# Side-chain edits in a minibinder against a SixA phosphatase family protein

The site on this SixA phosphatase family protein from Echinicola poses a mixed chemical problem. Acidic and basic side chains sit among aromatic rings and loop backbone, so a binder must cover nonpolar surface while satisfying the polar groups it buries.

Target sequence: MAKYLTLLRHGEAEPAHGFKGDFSRNLSDNGKYRLNRLGAILKERAMFFDISYVSSAQRTQETADIIDNYLSITNKEIKKDLYLADVDIIFDTLRTVSDEINQVILIGHNPGISGALAMLTNDFQINMTPGMMAILELHADSWEVGINRGMGTLKEVIQ

Starting 64-residue minibinder: MEKLIERVESMTAEQLYSMFLYYVVDRQAESGGDEKAFIEALDLLDKYKGNKEKLIELFKEYFY

In silico complex, binder last:
């Protein structure tokens, strides 16, 4: 069975309130609105995920909560190490996924999430924007092999 | 968690400045809005350019 990785950059966040507090920034009203539109599309397509990996930032958790209203996710893992993770951390997380798992969503941040997309597809022209979803097919029967440069094909972008 | 801070502490001052600047600019581009906070962040980055210890302190405050 093919392995599918869905990458989702969190929705648009509120403007900064002064200098500090990036970790705790909430989604903006527009961010929530657009994510609910995305969720409706996912529901109409009967999309599901076996597991989600979610950065522990407020905005990524809020993104996950909204998406959860529209589709089935069997397991959810909130990961502190995914906050502003680079490509190496993202890949390390995904390579440890059990091979019985076929449908993964990861909700994270730029530039790491765009870098992961670029490395997997060997296509460096796409930059993920807030609330952008990229669906990749991995050309391997295992996550350890599939999470490598050039092993993915970008099947769809939903925004 | 601690992997982001470990990575930051392993960077040169130049690397940290560049990464930090990316996030300051990216935040402003995403949300617009608070121009005063944006200018303050840019001013602090410029003031402490080349000073790794100060940039790490600012990084922790800005992100956490």
């Amino acid at each position: 069975m093919a392995k599918y990785l869905t990458l989702l950059r969190h929705g648009e966040a509120e403007p900064a309130h002064g200098f500090k507090g990036d970790f705790s920034r909430n989604l903006s009203d527009n961010g929530k609105y657009r994510l609910n539109r995305l969720g409706a599309i996912l529901k109409e397509r009967a999309m599901f995920f076996d597991i989600s990996y979610v950065s522990s930032a407020q905005r990524t958790q809020e993104t996950a909560d909204i998406i959860d209203n529209y589709l089935s996710i069997t397991n959810k893992e909130i990961k502190k190490d995914l906050y502003l993770a680079d490509v190496d951390i993202i890949f390390d997380t995904l390579r440890t996924v059990s091979d019985e798992i076929n449908q993964v969503i990861l909700i994270g941040h730029n530039p790491g999430i765009s870098g992961a997309l670029a490395m997997l597809t060997n296509d460096f022209q796409i930059n993920m924007t807030p609330g952008m979803m990229a669906i990749l097919e991995l050309h391997a029967d295992s996550w350890e092999v599939g999470i490598n440069r050039g092993m993915g094909t970008l099947k769809e972008v939903i925004q | 968690m601690e992997k982001l801070i470990e990575r930051v502490e392993s960077m040169t001052a130049e690397q940290l400045y560049s990464m930090f600047l990316y996030y300051v600019v990216d935040r402003q581009a995403e949300s617009g809005g608070d121009e005063k906070a944006f200018i303050e962040a840019l001013d602090l980055l410029d003031k402490y350019k080349g000073n790794k210890e100060k940039l790490i302190e600012l990084f922790k405050e800005y992100f956490y």

Nothing here is measured in a laboratory: the structures and the effects of edits are all computed. Each round edits the template, the best binder so far, and is compared with it.

## Round 1: R7E + L58F

Binder Arg7, in helix 1, forms a salt bridge with target Asp86, and binder Leu58, in helix 4, rests on target Phe19. The pair of edits is predicted to weaken binding greatly, and no reliable complex emerges. Glu7 may repel the target aspartate, or the larger Phe58 may crowd its surroundings.

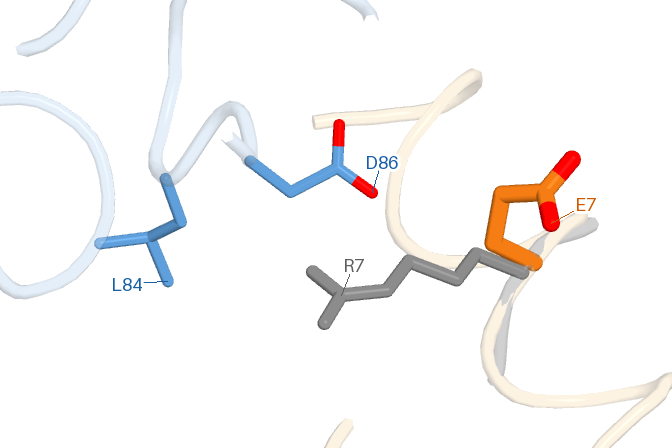
R7E near target Leu84 and Asp86, overlaid on the earlier pose, with the old side chain gray, the new one orange and target residues blue. The close-ups each come from a single predicted structure, whose polar contacts are dashed; the discussion ignores those that don't recur across predictions.

## Round 2: M1W + D26W

Binder Met1 makes a backbone hydrogen bond with target Lys80, while Asp26 in binder helix 2 pairs with target Arg9. Predicted affinity is far lower, and the binder's placement is uncertain. Trading a charge partner for a bulky indole is a plausible cause, though the terminal tryptophan could contribute.

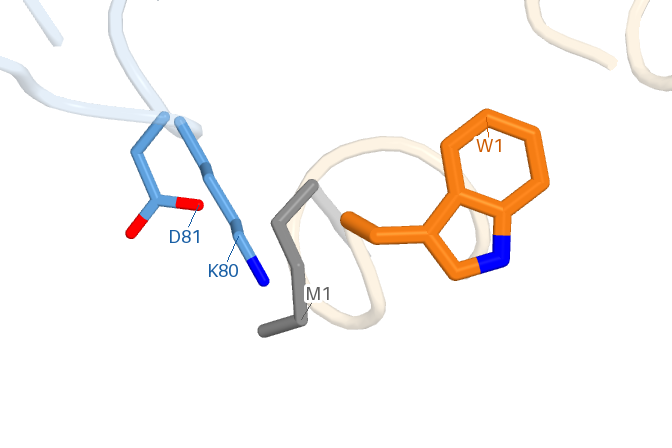
M1W near target Lys80 and Asp81, overlaid on the earlier pose.

## Round 3: Y22F

Tyr22 in binder helix 2 lies against target Pro111. Removing its hydroxyl is disfavored by the calculation. Phe22 keeps the proline contact, while binder Ser31 loses a hydrogen bond to the backbone of target Glu14. The hydroxyl may suit this partly polar surface, but the contacts do not directly explain the loss.

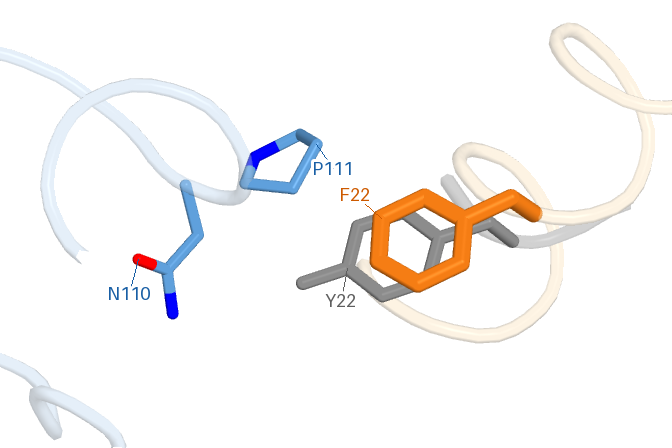
Y22F beside target Asn110 and Pro111.

## Round 4: L44F

Leu44 in binder helix 3 is among the side chains surrounding target Phe19. This edit is predicted to weaken binding sharply. Phe44 still touches the ring, and binder Val24 now joins it, but binder Glu61 leaves it and binder Ala37 loses target Gly18. Contacts also shift at binder Met1 and Tyr22, suggesting that the extra bulk disturbs how the binder sits.

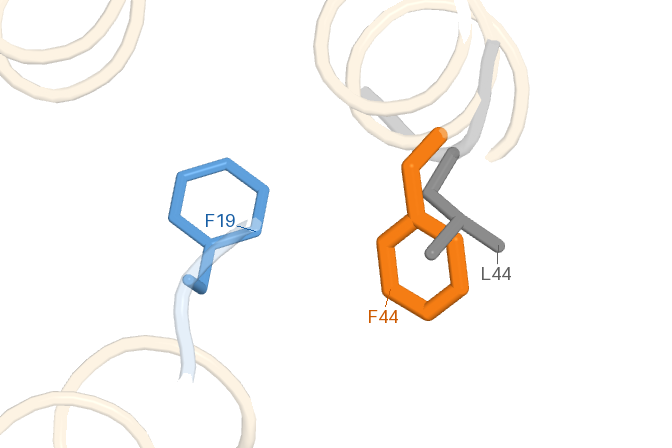
L44F beside target Phe19.

## Round 5: R7D + D26W + R27I + Y62Q

Binder Arg7, Asp26 and Arg27 form salt bridges with target Asp86, Arg9 and Asp22, respectively. Binder Tyr62 covers target Phe19 and bonds through its backbone to target Gly21 and Asp22. Predicted affinity falls steeply, with no dependable pose. Removing these charge pairs along with an aromatic contact probably costs too much, although no single edit can be blamed.

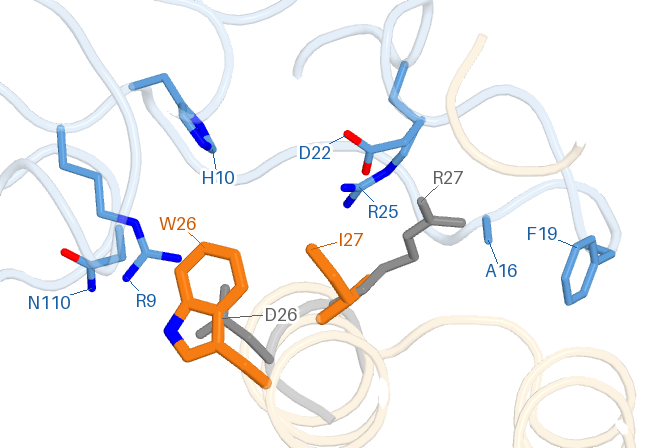
R27I and D26W near target Arg9, Asp22 and Arg25, overlaid on the earlier pose.

## Round 6: F63L

Phe63 in binder helix 4 touches target Asp22, Tyr83 and Leu84, and its backbone bonds to target Phe23 and Tyr83. The calculation strongly favors the edit, and the variant becomes the template.

Leu63 still packs against target Tyr83 and makes backbone hydrogen bonds with both target Asp22 and Phe23. Binder Phe20 gains target Phe19 and binder Tyr62 gains packing on target Asp22, while binder Tyr64 loses target Tyr83. The smaller side chain likely lets the binder's tail settle along the target backbone.

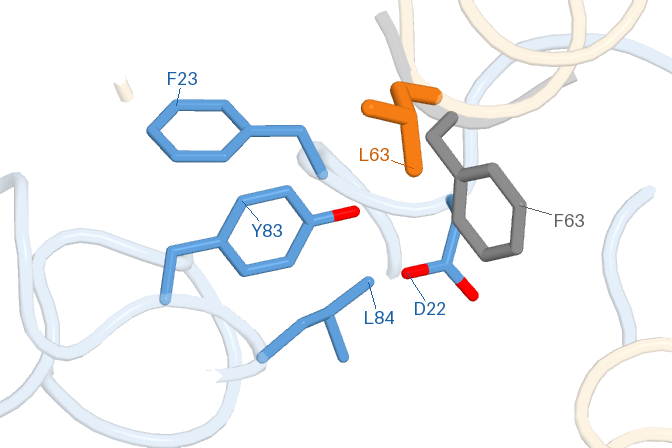
F63L among target Asp22, Phe23, Tyr83 and Leu84.

## Round 7: K3P + Y23L

In the template, binder Lys3 touches target Asp81 and Ile89, and binder Tyr23 spans target Leu84 and Pro111. Together the edits are predicted to strengthen binding, and both are carried forward.

Pro3 lies against target Lys80 and Asp81, Leu23 retains only target Leu84, and binder Arg7 reaches target Ile89. Proline may stabilize the start of helix 1, and leucine may fit the nonpolar patch more compactly, but their contributions are not separated.

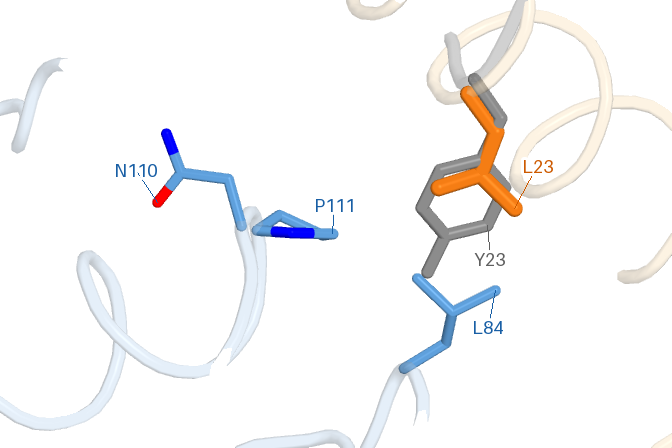
Y23L near target Leu84, Asn110 and Pro111.

## Round 8: P3S + L4I + E30L + Y62D

Binder Pro3 and Leu4 cover target Lys80, Asp81, Tyr83 and Leu84, and binder Tyr62 covers target Phe19 and Asp22. Glu30 in binder helix 2 pairs with target Arg25 and bonds to the backbone of target Ala13. The combination is heavily disfavored by the calculation and yields no credible pose. Leu30 cannot make glutamate's polar bonds, and Asp62 would put negative charge near target Asp22; either could matter.

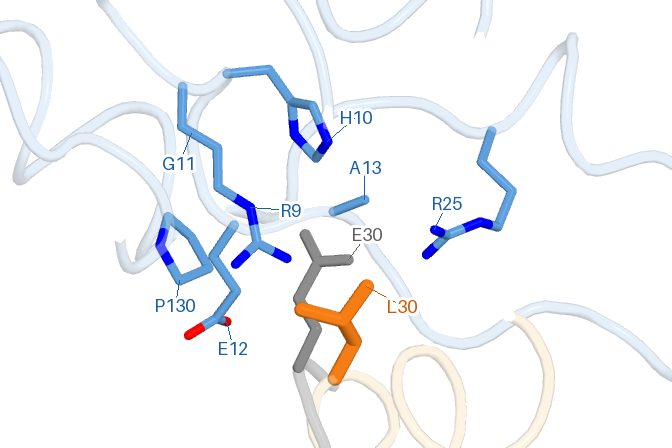
E30L near target Glu12, Ala13 and Arg25, overlaid on the earlier pose.

## Round 9: M1N + R27Q + S31T + L63V

Binder Met1 now has no stable partner. Binder Arg27 pairs with target Asp22 but also sits close to the like charge of target Arg25. Binder Ser31 touches target Pro15 and bonds to the target Ala13 backbone, while binder Leu63 holds the tail contacts from round 6. Predicted affinity is higher, and all four edits enter the template.

Gln27 hydrogen-bonds to target Asp22 and the Ala16 backbone, and packs on target Phe19 and Arg25. Thr31 keeps only the proline contact, Val63 preserves the tail contacts, and Asn1 stays free. Binder Val24, Ala37 and Phe38 gather around target Phe19 as binder Phe20 leaves it. Relief of the repulsion between arginines is a reasonable explanation, though R27Q is not tested alone.

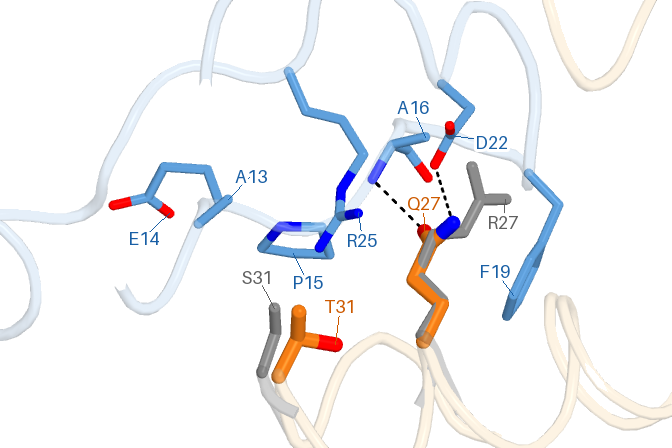
R27Q and S31T near target Pro15, Ala16, Phe19, Asp22 and Arg25.

## Round 10: L4V + Q27N + E30M + E61Y

Binder Leu4 packs on target Tyr83 and Leu84, and binder Gln27 and Glu30 bond to the target loop carrying Ala13 and Ala16. Binder Glu61 forms a salt bridge with target Lys20. Binding is predicted to be much weaker, and the complex cannot be modelled with confidence. The shorter Val4 and Asn27 may fall short of their partners, while Met30 and Tyr61 each remove a charge pair.

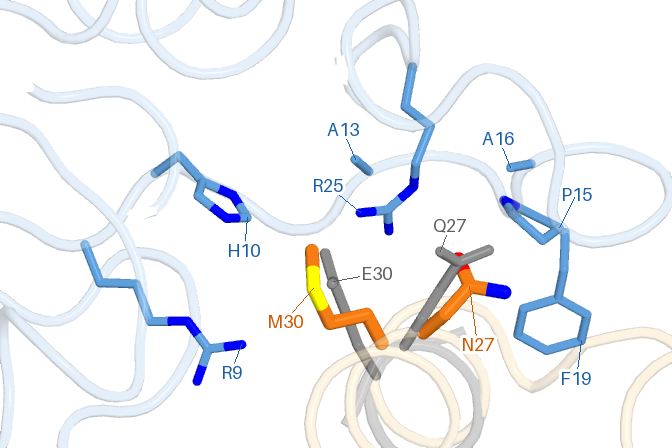
E30M and Q27N near target Ala13, Ala16 and Arg25, overlaid on the earlier pose.

## Round 11: T31S

Thr31 in binder helix 2 touches target Pro15. Returning to serine leaves predicted affinity essentially unchanged, so the template keeps threonine. Ser31 retains the proline contact and adds hydrogen bonds to target Arg25 and the Ala13 backbone. These may merely replace bonds to water, and the tie suggests that S31T did not drive the gain in round 9.

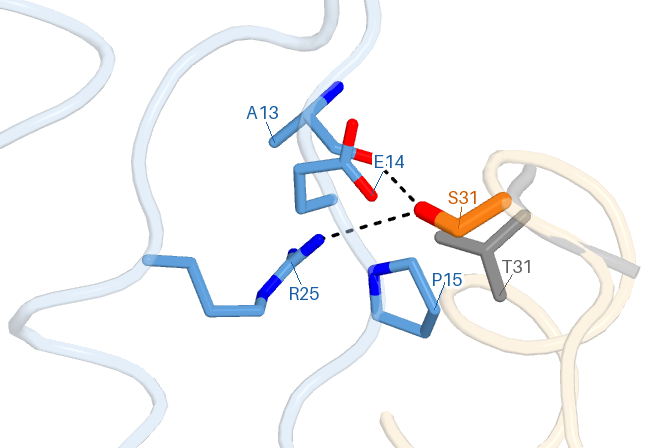
T31S near target Ala13, Pro15 and Arg25.

## Round 12: E61K

Glu61 in binder helix 4 pairs with target Lys20 and makes a backbone hydrogen bond with target Gly21. Reversing its charge is predicted to weaken binding severely. Lys61 has no lasting target contact, probably because the two lysines repel. Helix 1 also shifts, with binder Leu4 and Arg7 exchanging target Leu84 for target Lys80 and Asp81, respectively.

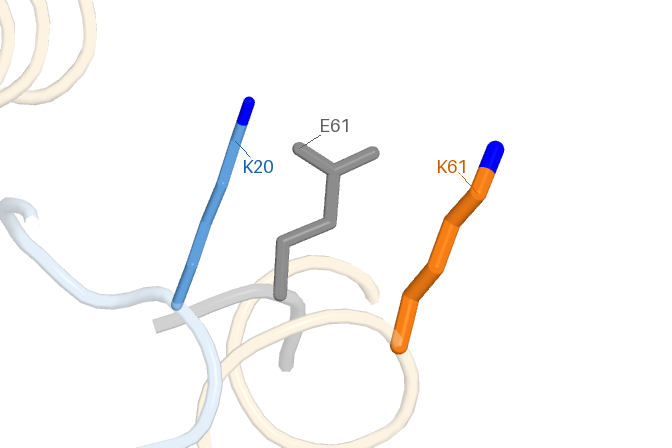
E61K beside target Lys20.

## Round 13: L4S + F38Y

Binder Leu4 covers target Tyr83 and Leu84, and Phe38 in binder helix 3 meets target Phe19. Predicted affinity is much lower. Ser4 instead hydrogen-bonds to target Asp81, Tyr38 has no persistent partner, and binder Pro3 moves toward target Phe23 and Tyr83. Both edits put hydroxyls at nonpolar contacts, and the new bond apparently cannot repay the lost packing.

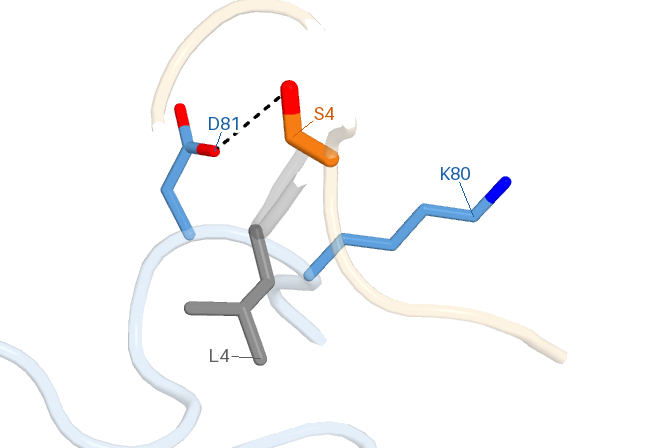
L4S near target Lys80 and Asp81, with the old binder overlaid on the new pose.

## Round 14: P3V + D26V

Binder Pro3 rests on target Lys80 and Asp81, and binder Asp26 pairs with target Arg9. The calculation disfavors these edits by a wide margin. Val3 keeps only target Asp81, and binder Glu2 loses its salt bridge to target Lys80. Val26 only grazes target Arg9, which now pairs with binder Glu30 as that residue loses target Glu12 and Ala13. The arginine may be drawing a replacement acid away from the loop.

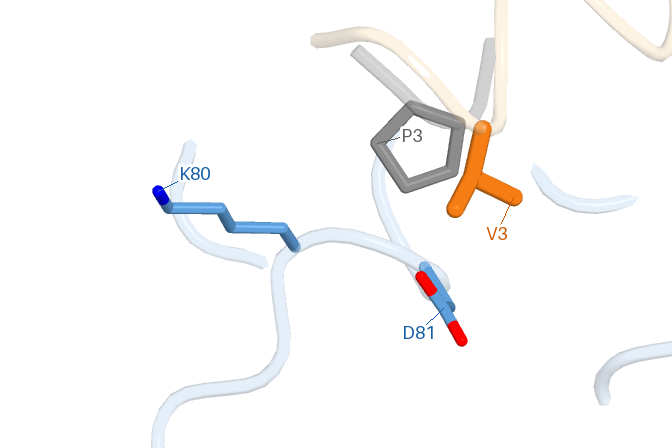
P3V beside target Lys80 and Asp81.

## Round 15: D26E + E30I

Binder Asp26 and Glu30, a helical turn apart, pair with target Arg9 and Arg25. This variant is predicted to bind far more weakly and has no well-defined pose. Glu26 preserves the charge but lengthens its reach, and Ile30 cannot form side-chain hydrogen bonds, so either may disrupt the polar network.

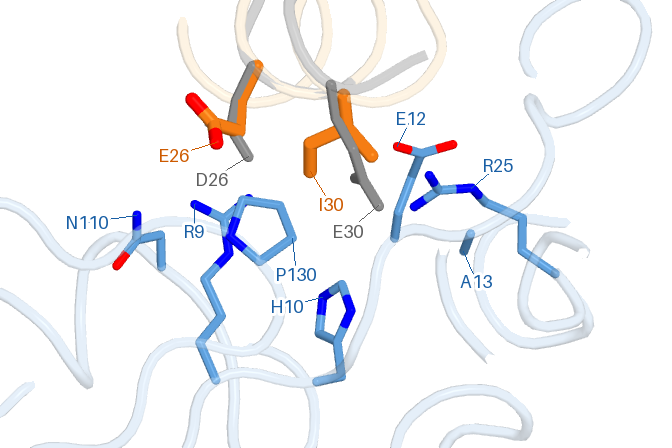
E30I and D26E near target Arg9, Ala13 and Arg25, overlaid on the earlier pose.

## Round 16: L4M + E30D + E61L + Y64E

Binder Leu4 touches target Tyr83 and Leu84, and binder Tyr64 touches target Phe23. Binder Glu30 and Glu61 pair with target Arg25 and Lys20. Predicted affinity drops substantially.

Met4 keeps leucine's partners, and Glu64 trades ring packing for backbone bonds to target Asp22, Phe23 and Ser24. The shorter Asp30 pairs with target Arg9 and loses target Arg25 and Ala13. Leu61 touches target Lys20 without complementing its charge. The lost salt bridges may outweigh the new bonds, although no edit is isolated.

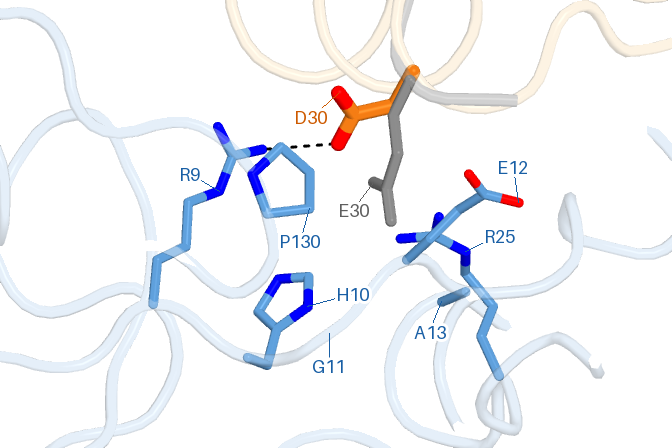
E30D among target Arg9, Ala13, Arg25 and Pro130.

## What the target asks of a binder

The best design is the round 9 template, carrying M1N + K3P + Y23L + R27Q + S31T + F63V relative to the start. Its modelled interface is confident, and its predicted affinity is far higher than that of the starting design.

Final sequence: NEPLIERVESMTAEQLYSMFLYLVVDQQAETGGDEKAFIEALDLLDKYKGNKEKLIELFKEYVY

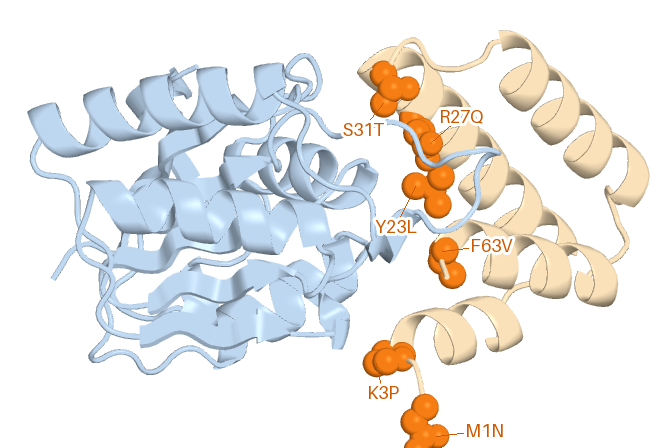
The final complex, with the target pale blue, the binder pale orange and side chains that differ from the start as orange spheres.

The predictions favor acids facing the target's basic residues: binder Asp26 for Arg9, Glu30 for Arg25 and Glu61 for Lys20. Only position 61 is tested alone, but every variant altering any of these acids is strongly disfavored. Between target Asp22 and Arg25, a neutral hydrogen-bonding glutamine appears to suit binder position 27.

The favored nonpolar contacts place binder Leu4 and Leu23 against target Leu84, and binder Val24, Ala37, Phe38, Ala41 and Tyr62 around target Phe19. A compact aliphatic residue at binder position 63 accompanies backbone pairing with target Asp22 and Phe23. Binder position 22 prefers tyrosine to phenylalanine, position 3 accommodates proline, and position 31 accepts serine or threonine.

The calculations argue against an aromatic ring at binder position 44 or 63, a positive charge facing target Lys20 and, less certainly, polar replacements within the nonpolar patches.